# Reshaping a nanobody interface with S-adenosylmethionine decarboxylase

The starting design is a 126-residue nanobody that rests all three CDR loops on the S-adenosylmethionine decarboxylase proenzyme from Pseudomonadota. Every complex here is a computed model, and every outcome is a prediction drawn from it rather than a measurement.

Target sequence: MMQGAYSPGTHVILDFWDAVGLADFSFIASAMRDAARACSATVLDIRLHQFGGEGGVTGVALLAESHISIHTWPEMGYAALDVFMCGACDAQKAIEPLTHAFKPARHNITILTRGDV

Starting nanobody: QVQLVESGGGLVQAGGSLRLSCAVSGRTFGLVINGWFRQAPGKEREFVAGILVKSGITYVADSAKGRFTISRDNAKNSVYLQMDSLKPEDTALYYCAAAKEFNQDSLDPPSGYDYWGQGTQVTVSS

Predicted structure:
Amino acid sequence: MMQGAYSPGTHVILDFWDAVGLADFSFIASAMRDAARACSATVLDIRLHQFGGEGGVTGVALLAESHISIHTWPEMGYAALDVFMCGACDAQKAIEPLTHAFKPARHNITILTRGDV
Amino acid sequence: QVQLVESGGGLVQAGGSLRLSCAVSGRTFGLVINGWFRQAPGKEREFVAGILVKSGITYVADSAKGRFTISRDNAKNSVYLQMDSLKPEDTALYYCAAAKEFNQDSLDPPSGYDYWGQGTQVTVSS
């Protein structure tokens, strides 16, 4: 039985500057999995690609509830992330674990409601 | 179709405390942030504190840091501003605000908020 009626999705967009771990493939995958757990989301698959040995990482965590995506630029200390989840999940709960994992010196958070009718 | 109703204002002596409440009702799905603003006579409306609805992350203006605490009761759909160590310069009309979008760079401007209450007066005497 579905929980409640339709509700809008939440899209959390994160910009991290001077962050750490941006070339660490396994660390990034673990951080994405932990963020999904904090949102009570179910991970279906995680697909990451690393550009060269110490290059940036791009990829997605596919969730039953939508997705988390990341693209890192280790050479600039910058990571672009987004967390999109249907209204049953709490995408905002990804903010603290991602921030604590990547330890950016500066960050920006944008939150959008998607599908508000 | 989001309604915000503030309460808890009043007259208090400097050094005292007040707790403001904001009841949030109507079509509240998709609200992502609640905030408190204030406006002193002859001044522009200024940000006091904000709270992200689901995560509970809070933001507090420098002028209120250490003295004011914002919180939210999700079961009651209510937002609170605990104001301690009040000063005469805290005298203002206090507004509850909310939005269905949040950008951290737009936290402070009133234009970043879609819904507003009518305000509750706080007067701090010396």
């Amino acid at each position: 039985m579905m929980q409640g009626a339709y509700s809008p999705g939440t899209h959390v967009i994160l910009d991290f500057w001077d962050a750490v771990g941006l070339a660490d493939f396994s660390f990034i995958a673990s951080a994405m999995r932990d963020a999904a757990r904090a949102c009570s989301a179910t991970v279906l698959d995680i697909r990451l690609h690393q550009f060269g040995g110490e290059g940036g990482v791009t990829g997605v965590a596919l969730l039953a509830e939508s997705h988390i995506s990341i693209h890192t630029w280790p050479e600039m200390g910058y990571a672009a992330l987004d967390v999109f989840m249907c209204g049953a999940c709490d995408a905002q709960k990804a903010i603290e674990p991602l921030t604590h994992a990547f330890k950016p010196a500066r960050h920006n958070i944008t939150i959008l409601t998607r599908g508000d009718v | 179709q989001v309604q915000l109703v503030e309460s808890g204002g009043g007259l208090v002596q400097a050094g005292g405390s007040l707790r403001l409440s904001c009841a949030v009702s109507g079509r509240t799905f998709g609200l992502v942030i609640n905030g408190w603003f204030r406006q002193a006579p002859g001044k522009e409306r200024e940000f006091v504190a904000g709270i992200l609805v689901k995560s509970g992350i809070t933001y507090v203006a420098d002028s209120a840091k250490g003295r004011f605490t914002i919180s939210r009761d999700n079961a009651k759909n209510s937002v609170y501003l605990q104001m301690d160590s009040l000063k005469p310069e805290d005298t203002a009309l206090y507004y509850c605000a909310a939005a269905k979008e949040f950008n951290q760079d737009s936290l402070d401007p009133p234009s970043g908020y879609d819904y507003w209450g009518q305000g509750t007066q706080v007067t701090v005497s010396s």

Residues are numbered sequentially along each chain, not by an antibody scheme. CDR3 runs alongside a target strand, where the binder's Lys100, Phe102 and Gln104 pair backbone to backbone with Thr113, Ile111 and Ile109. The binder's Val32, Leu52 and Phe102 gather around target Ile111. CDR2 lies against a target helix bearing Gln92, Ile95 and Glu96, while the binder's Arg27 and Lys100 form salt bridges with target Asp116.

Each mutant is made from the working design, the best so far, and compared with it.

## Gln104 to Met

Gln104 in CDR3 lies against target Asn108 and Ile109 and hydrogen-bonds to the Ile109 backbone. With methionine, predicted binding is unchanged.

Met104 keeps the backbone pairing, reaches target His107 and makes a backbone hydrogen bond to Asn108. These gains may offset the lost side-chain bond. Glutamine stays.

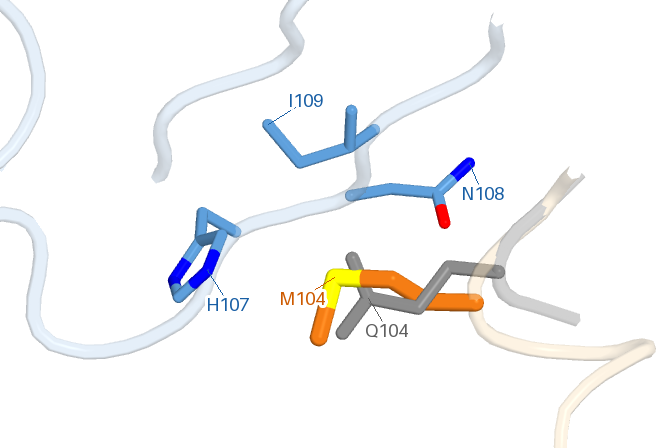
Gln104 to Met beside target His107, Asn108 and Ile109, with the old side chain gray, the new one orange and target residues blue. These views use one predicted model apiece and draw its polar contacts as dashes; the text counts only contacts that most of the models share.

## Leu52 to Ile

Leu52 in CDR2 presses against target Ile111. The isoleucine mutant comes out far behind in the prediction.

The model cannot place it reliably, so no new contacts can be read. Isoleucine is just as hydrophobic but branches nearer the backbone, which suggests that shape matters here. Leucine is retained.

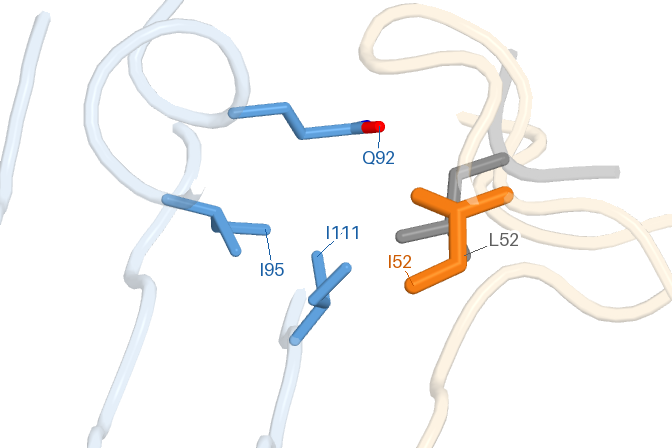
Leu52 to Ile, with target Gln92, Ile95 and Ile111.

## Phe29 to Met

Phe29 in CDR1 rests on Ser7 and Pro8 of a target loop. Swapping it for methionine makes no real difference to predicted binding.

Met29 touches only Pro8, so the ring's contact with Ser7 appears to add little. The swap is not adopted.

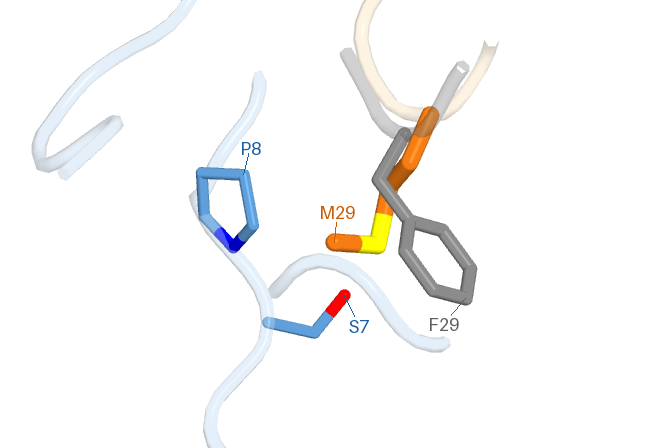
Phe29 to Met, with target Ser7 and Pro8.

## Ser55 to Ala

Ser55 in CDR2 sits against target Gln92 and hydrogen-bonds to it through both backbone and side chain. Alanine is predicted to stabilize the complex.

Ala55 keeps the packing and the backbone bond. A hydroxyl must shed water to enter an interface, and serine's bond may not have repaid that cost. Ala55 joins the working design.

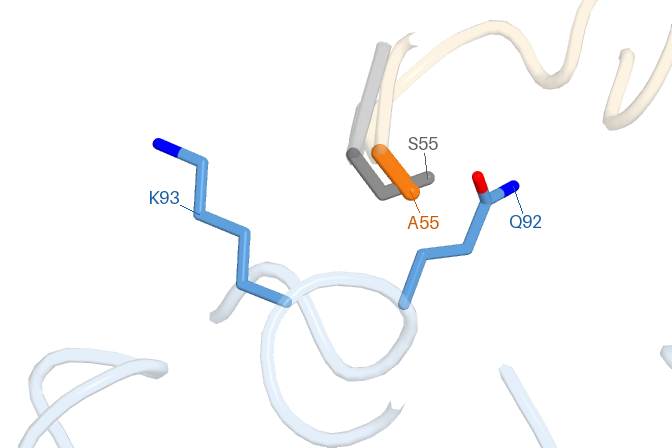
Ser55 to Ala, with target Gln92 and Lys93.

## Val53 to Thr

Val53 in CDR2 only grazes target Gln92. With threonine in its place, predicted binding is improved.

Thr53 hydrogen-bonds to Gln92, although a salt bridge between binder Lys54 and target Asp90 is lost. Threonine has nearly the shape of valine, so it probably supplies a well-placed hydroxyl with little change in bulk. The swap is carried forward.

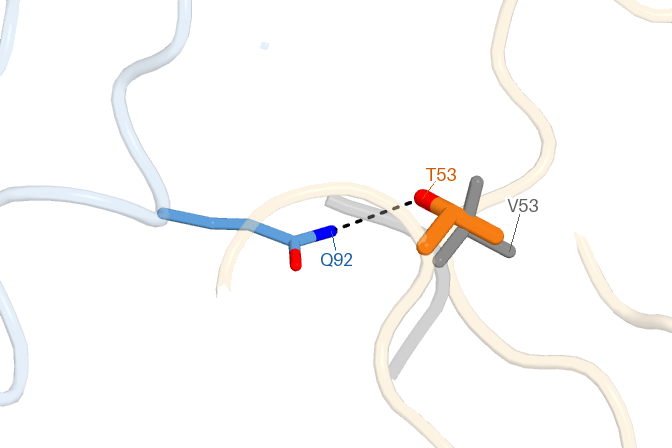
Val53 to Thr, with target Gln92.

## Phe29 to Ser

This swap replaces the binder's ring over target Ser7 and Pro8 with a small polar group. The mutant comes out level in the prediction.

Ser29 makes no lasting contact with the target, further evidence that this patch contributes little. The working design keeps phenylalanine.

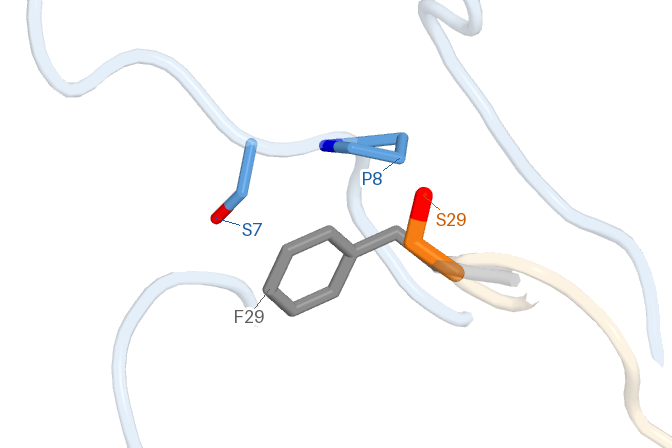
Phe29 to Ser, with target Ser7 and Pro8.

## Asn34 to Asp

Asn34 in CDR1 has no consistent partner on the target. Aspartate leaves predicted binding unchanged.

Asp34 finds no partner either, so its charge is probably too remote to matter. Asparagine stays.

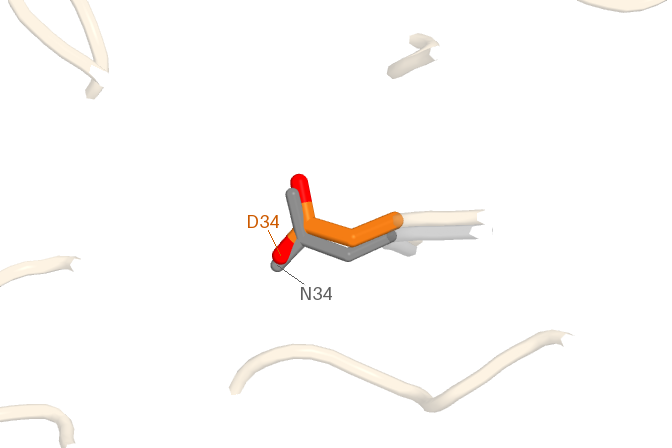
Asn34 to Asp, with no target residue near enough to draw.

## Asp105 to Asn

Asp105 in CDR3 leans on target Asn108. Its neutral counterpart, asparagine, is predicted neither to stabilize nor to destabilize the complex.

Asn105 hydrogen-bonds to Asn108. The charge seems dispensable, and the new bond may merely replace one to water. The swap is set aside.

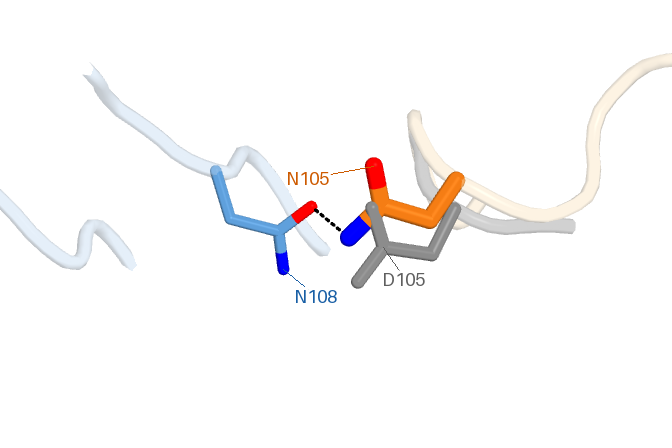
Asp105 to Asn, with target Asn108.

## Glu101 to Asn

Glu101 in CDR3 lies across target Leu112. With the shorter asparagine, predicted binding is about the same.

Asn101 still touches Leu112 and bonds to the target's Thr113 backbone. Binder Asn103 regains a bond to Thr110 seen in the starting design, while binder Arg27 loses its bond to the Val117 backbone. The changes may cancel, and glutamate stays.

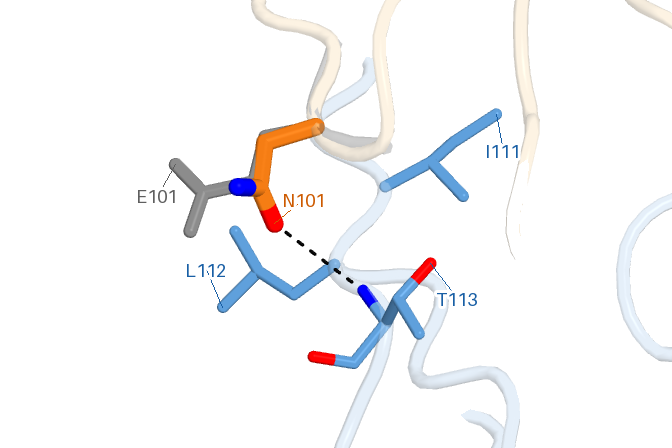
Glu101 to Asn, with target Ile111, Leu112 and Thr113.

## Ala99 to Gly, Glu101 to Tyr, Asp105 to Asn and Ser106 to Thr

Among these CDR3 residues, Glu101 touches target Leu112 and Asp105 touches Asn108, while Ala99 and Ser106 have no regular partners. The combined mutant draws level in the prediction.

Tyr101 covers target Thr110 and Leu112, and the other three new residues make no persistent contact. Binder Asn103 bonds to Thr110, but Lys100 loses its packing on target Asp116, and Gln104 loses both its packing on Asn108 and its backbone pairing with Ile109. Gains in one part of the loop may balance losses in another. None of the swaps is kept.

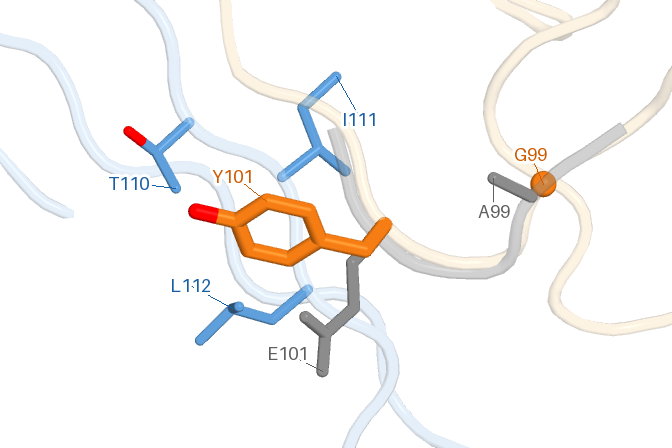
Glu101 to Tyr and Ala99 to Gly, with target Thr110, Ile111 and Leu112.

## Phe29 to Ile, Glu101 to Thr, Phe102 to Leu and Asp105 to Glu

The binder's Phe102 spans target Ile109 and Ile111, while Phe29 meets Ser7 and Pro8, Glu101 meets Leu112, and Asp105 meets Asn108. With all four swapped, predicted binding is reduced.

Leu102 holds Ile111 but no longer reaches Ile109. Ile29 touches only Pro8, Thr101 stays on Leu112, and Glu105 adds a backbone bond to Asn108. Binder Lys100 also loses its packing on Asp116. Reduced coverage at position 102 is a plausible cause, though no mutant isolates it. The set is dropped.

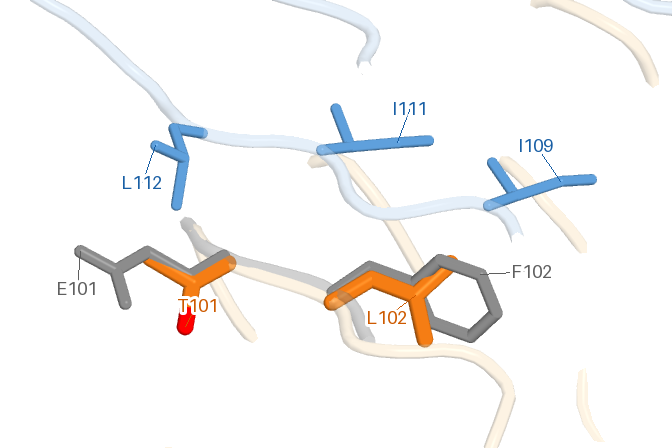
Phe102 to Leu and Glu101 to Thr, with target Ile109, Ile111 and Leu112.

## Asp105 to Val

Here the binder's aspartate beside target Asn108 becomes a branched hydrophobic residue. The swap is predicted to destabilize the complex.

Val105 still touches Asn108, and the binder's Asn103 and Gln104 gain hydrogen bonds to target Asn108 and His107, respectively. The contacts do not explain the decline. Aspartate stays.

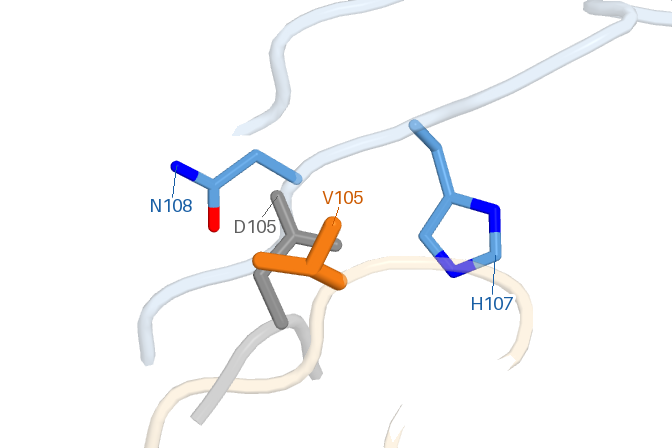
Asp105 to Val, with target His107 and Asn108 and the old binder laid onto the new pose.

## Pro109 to Leu

The binder's Pro109, in CDR3, makes no sustained contact with the target. Predicted binding is unchanged with leucine.

Leu109 also lacks a partner, and binder Lys100 loses its packing on target Asp116. The loop apparently does not depend on proline's rigidity, but the swap is not taken up.

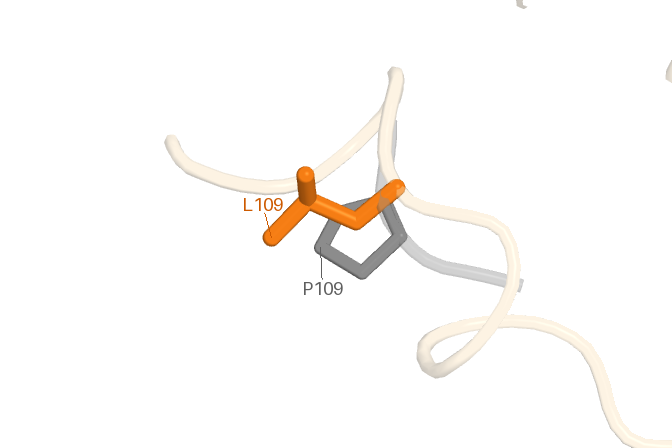
Pro109 to Leu, with no target residue near enough to draw.

## Val32 to Thr, Thr53 to Ile, Phe102 to Gly and Asp105 to Ser

The binder's Val32 and Phe102 both contact target Ile111, and Phe102 also covers Ile109. Thr53 and the Val32 backbone bond to target Gln92, and Asp105 touches Asn108. Together, the swaps greatly reduce predicted binding.

No dependable placement emerges, and the mutant is discarded. It removes an aromatic ring, puts a polar group beside Ile111 and takes a hydroxyl away from Gln92. Any of these could contribute.

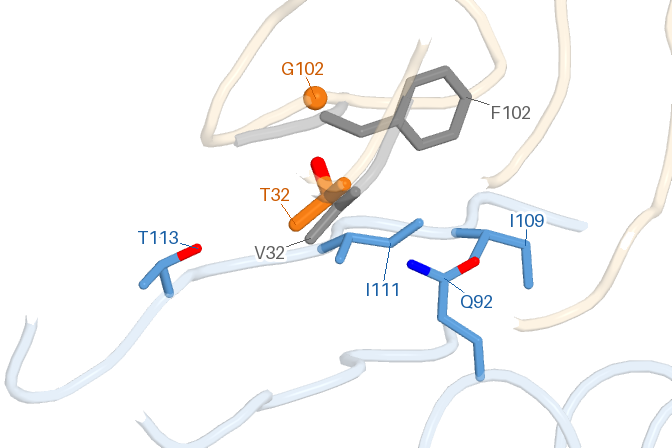
Val32 to Thr and Phe102 to Gly, with target Gln92, Ile109, Ile111 and Thr113.

## Ile57 to Thr

Ile57 in CDR2 nestles against Ile95 and Glu96 on the target helix. The threonine mutant comes out behind in the prediction.

Thr57 maintains neither contact, probably because it is too short and polar to cover this surface. Isoleucine is retained.

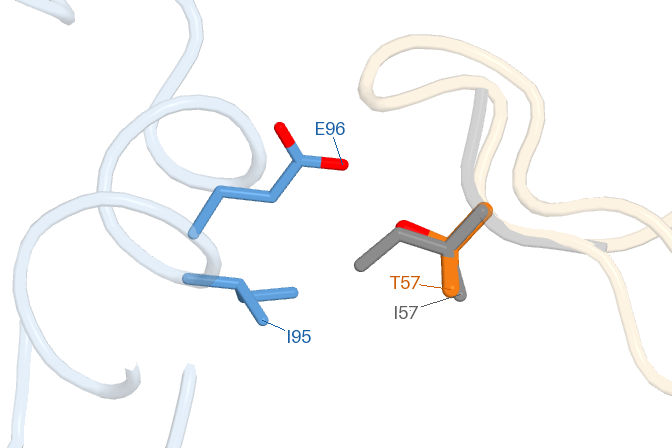
Ile57 to Thr, with target Ile95 and Glu96.

## Leu52 to Tyr

The binder's leucine against target Ile111 becomes a larger aromatic residue. Tyrosine is predicted to destabilize the complex severely.

The model finds no convincing way to seat this mutant. Since isoleucine also fares poorly, the site likely requires a close fit that tolerates neither extra bulk nor different branching. Leucine stays.

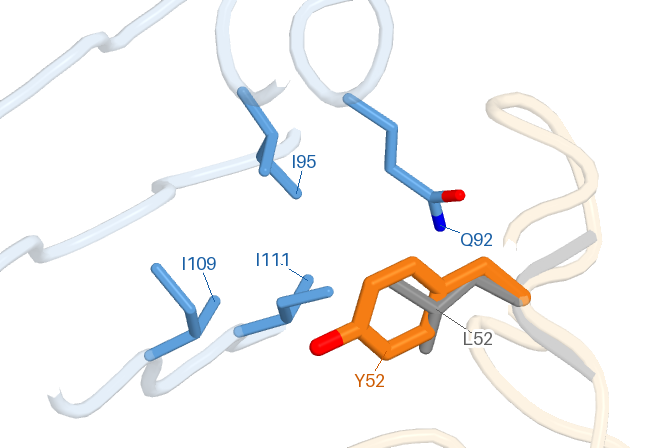
Leu52 to Tyr, with target Gln92, Ile95, Ile109 and Ile111.

## Phe29 to Ser, Glu101 to Tyr, Asp105 to Asn and Pro109 to Leu

In the working design, Phe29 touches target Ser7 and Pro8, Glu101 touches Leu112, Asp105 touches Asn108, and Pro109 has no regular partner. This mutant comes out ahead in the prediction, and all four swaps are kept.

Tyr101 spreads over target Thr110 and Leu112, and binder Asn103 bonds to Thr110. Ser29 and Asn105 only brush their neighbors on the target, and Leu109 remains without a partner.

The tyrosine's broader coverage may help, but it cannot take sole credit: it also appears in an earlier combination with no predicted gain, and each of the other swaps is neutral alone. Unlike that combination, this one preserves the pairing of binder Gln104 with target Ile109, which may let small gains add up.

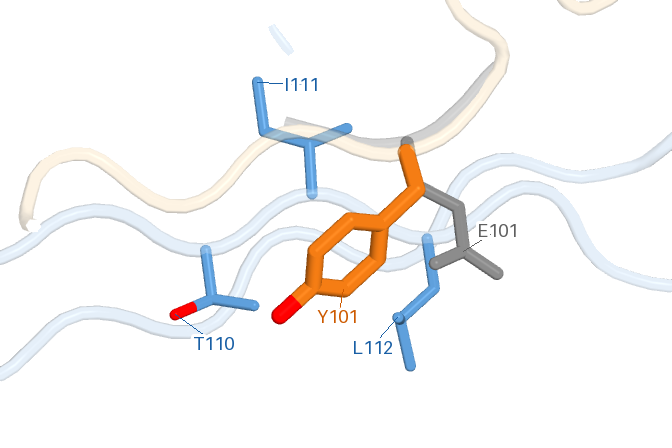
Glu101 to Tyr, with target Thr110, Ile111 and Leu112.

## The resulting design

The best design carries Phe29 to Ser, Val53 to Thr, Ser55 to Ala, Glu101 to Tyr, Asp105 to Asn and Pro109 to Leu. It comes out far ahead of the starting nanobody in the prediction, and its interface is modeled with confidence.

Final nanobody: QVQLVESGGGLVQAGGSLRLSCAVSGRTSGLVINGWFRQAPGKEREFVAGILTKAGITYVADSAKGRFTISRDNAKNSVYLQMDSLKPEDTALYYCAAAKYFNQNSLDLPSGYDYWGQGTQVTVSS

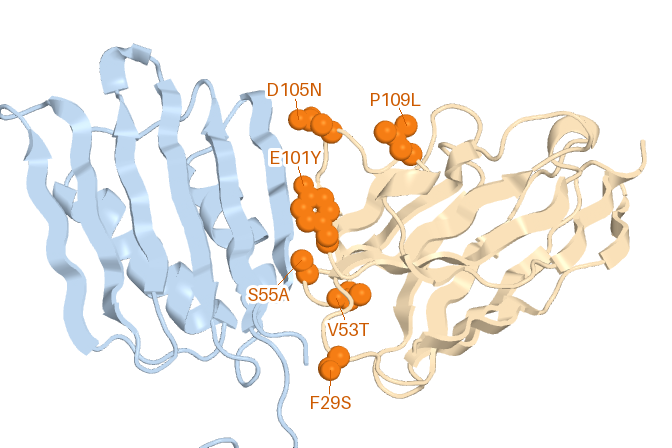
The whole final complex, with the target pale blue, the binder pale orange and side chains that differ from the start as orange spheres.

## What this target wants from a binder

The predictions favor a binder that pairs its CDR3 backbone with the target strand from Ile109 to Thr113 and surrounds Ile111 with hydrophobic side chains. Leucine at binder position 52 is the clearest preference. Val32 and Phe102 also look worth keeping, though they are tested only in combinations. Tyr101 suits the neighboring Thr110 and Leu112 surface, and Lys100 supplies a positive charge for target Asp116.

Along the target helix, the predictions favor small binder residues around Gln92, with a hydroxyl at position 53 and a plain methyl at 55. Position 57 does better with a hydrophobic side chain long enough to reach Ile95 and Glu96.

Binder positions 29, 34 and 109 tolerate the single swaps tried, as 104 does methionine and 105 asparagine. The changes to avoid are reshaping Leu52, making Ile57 small and polar, placing valine at 105, and stripping several contacts from target Ile111 and Gln92 at once.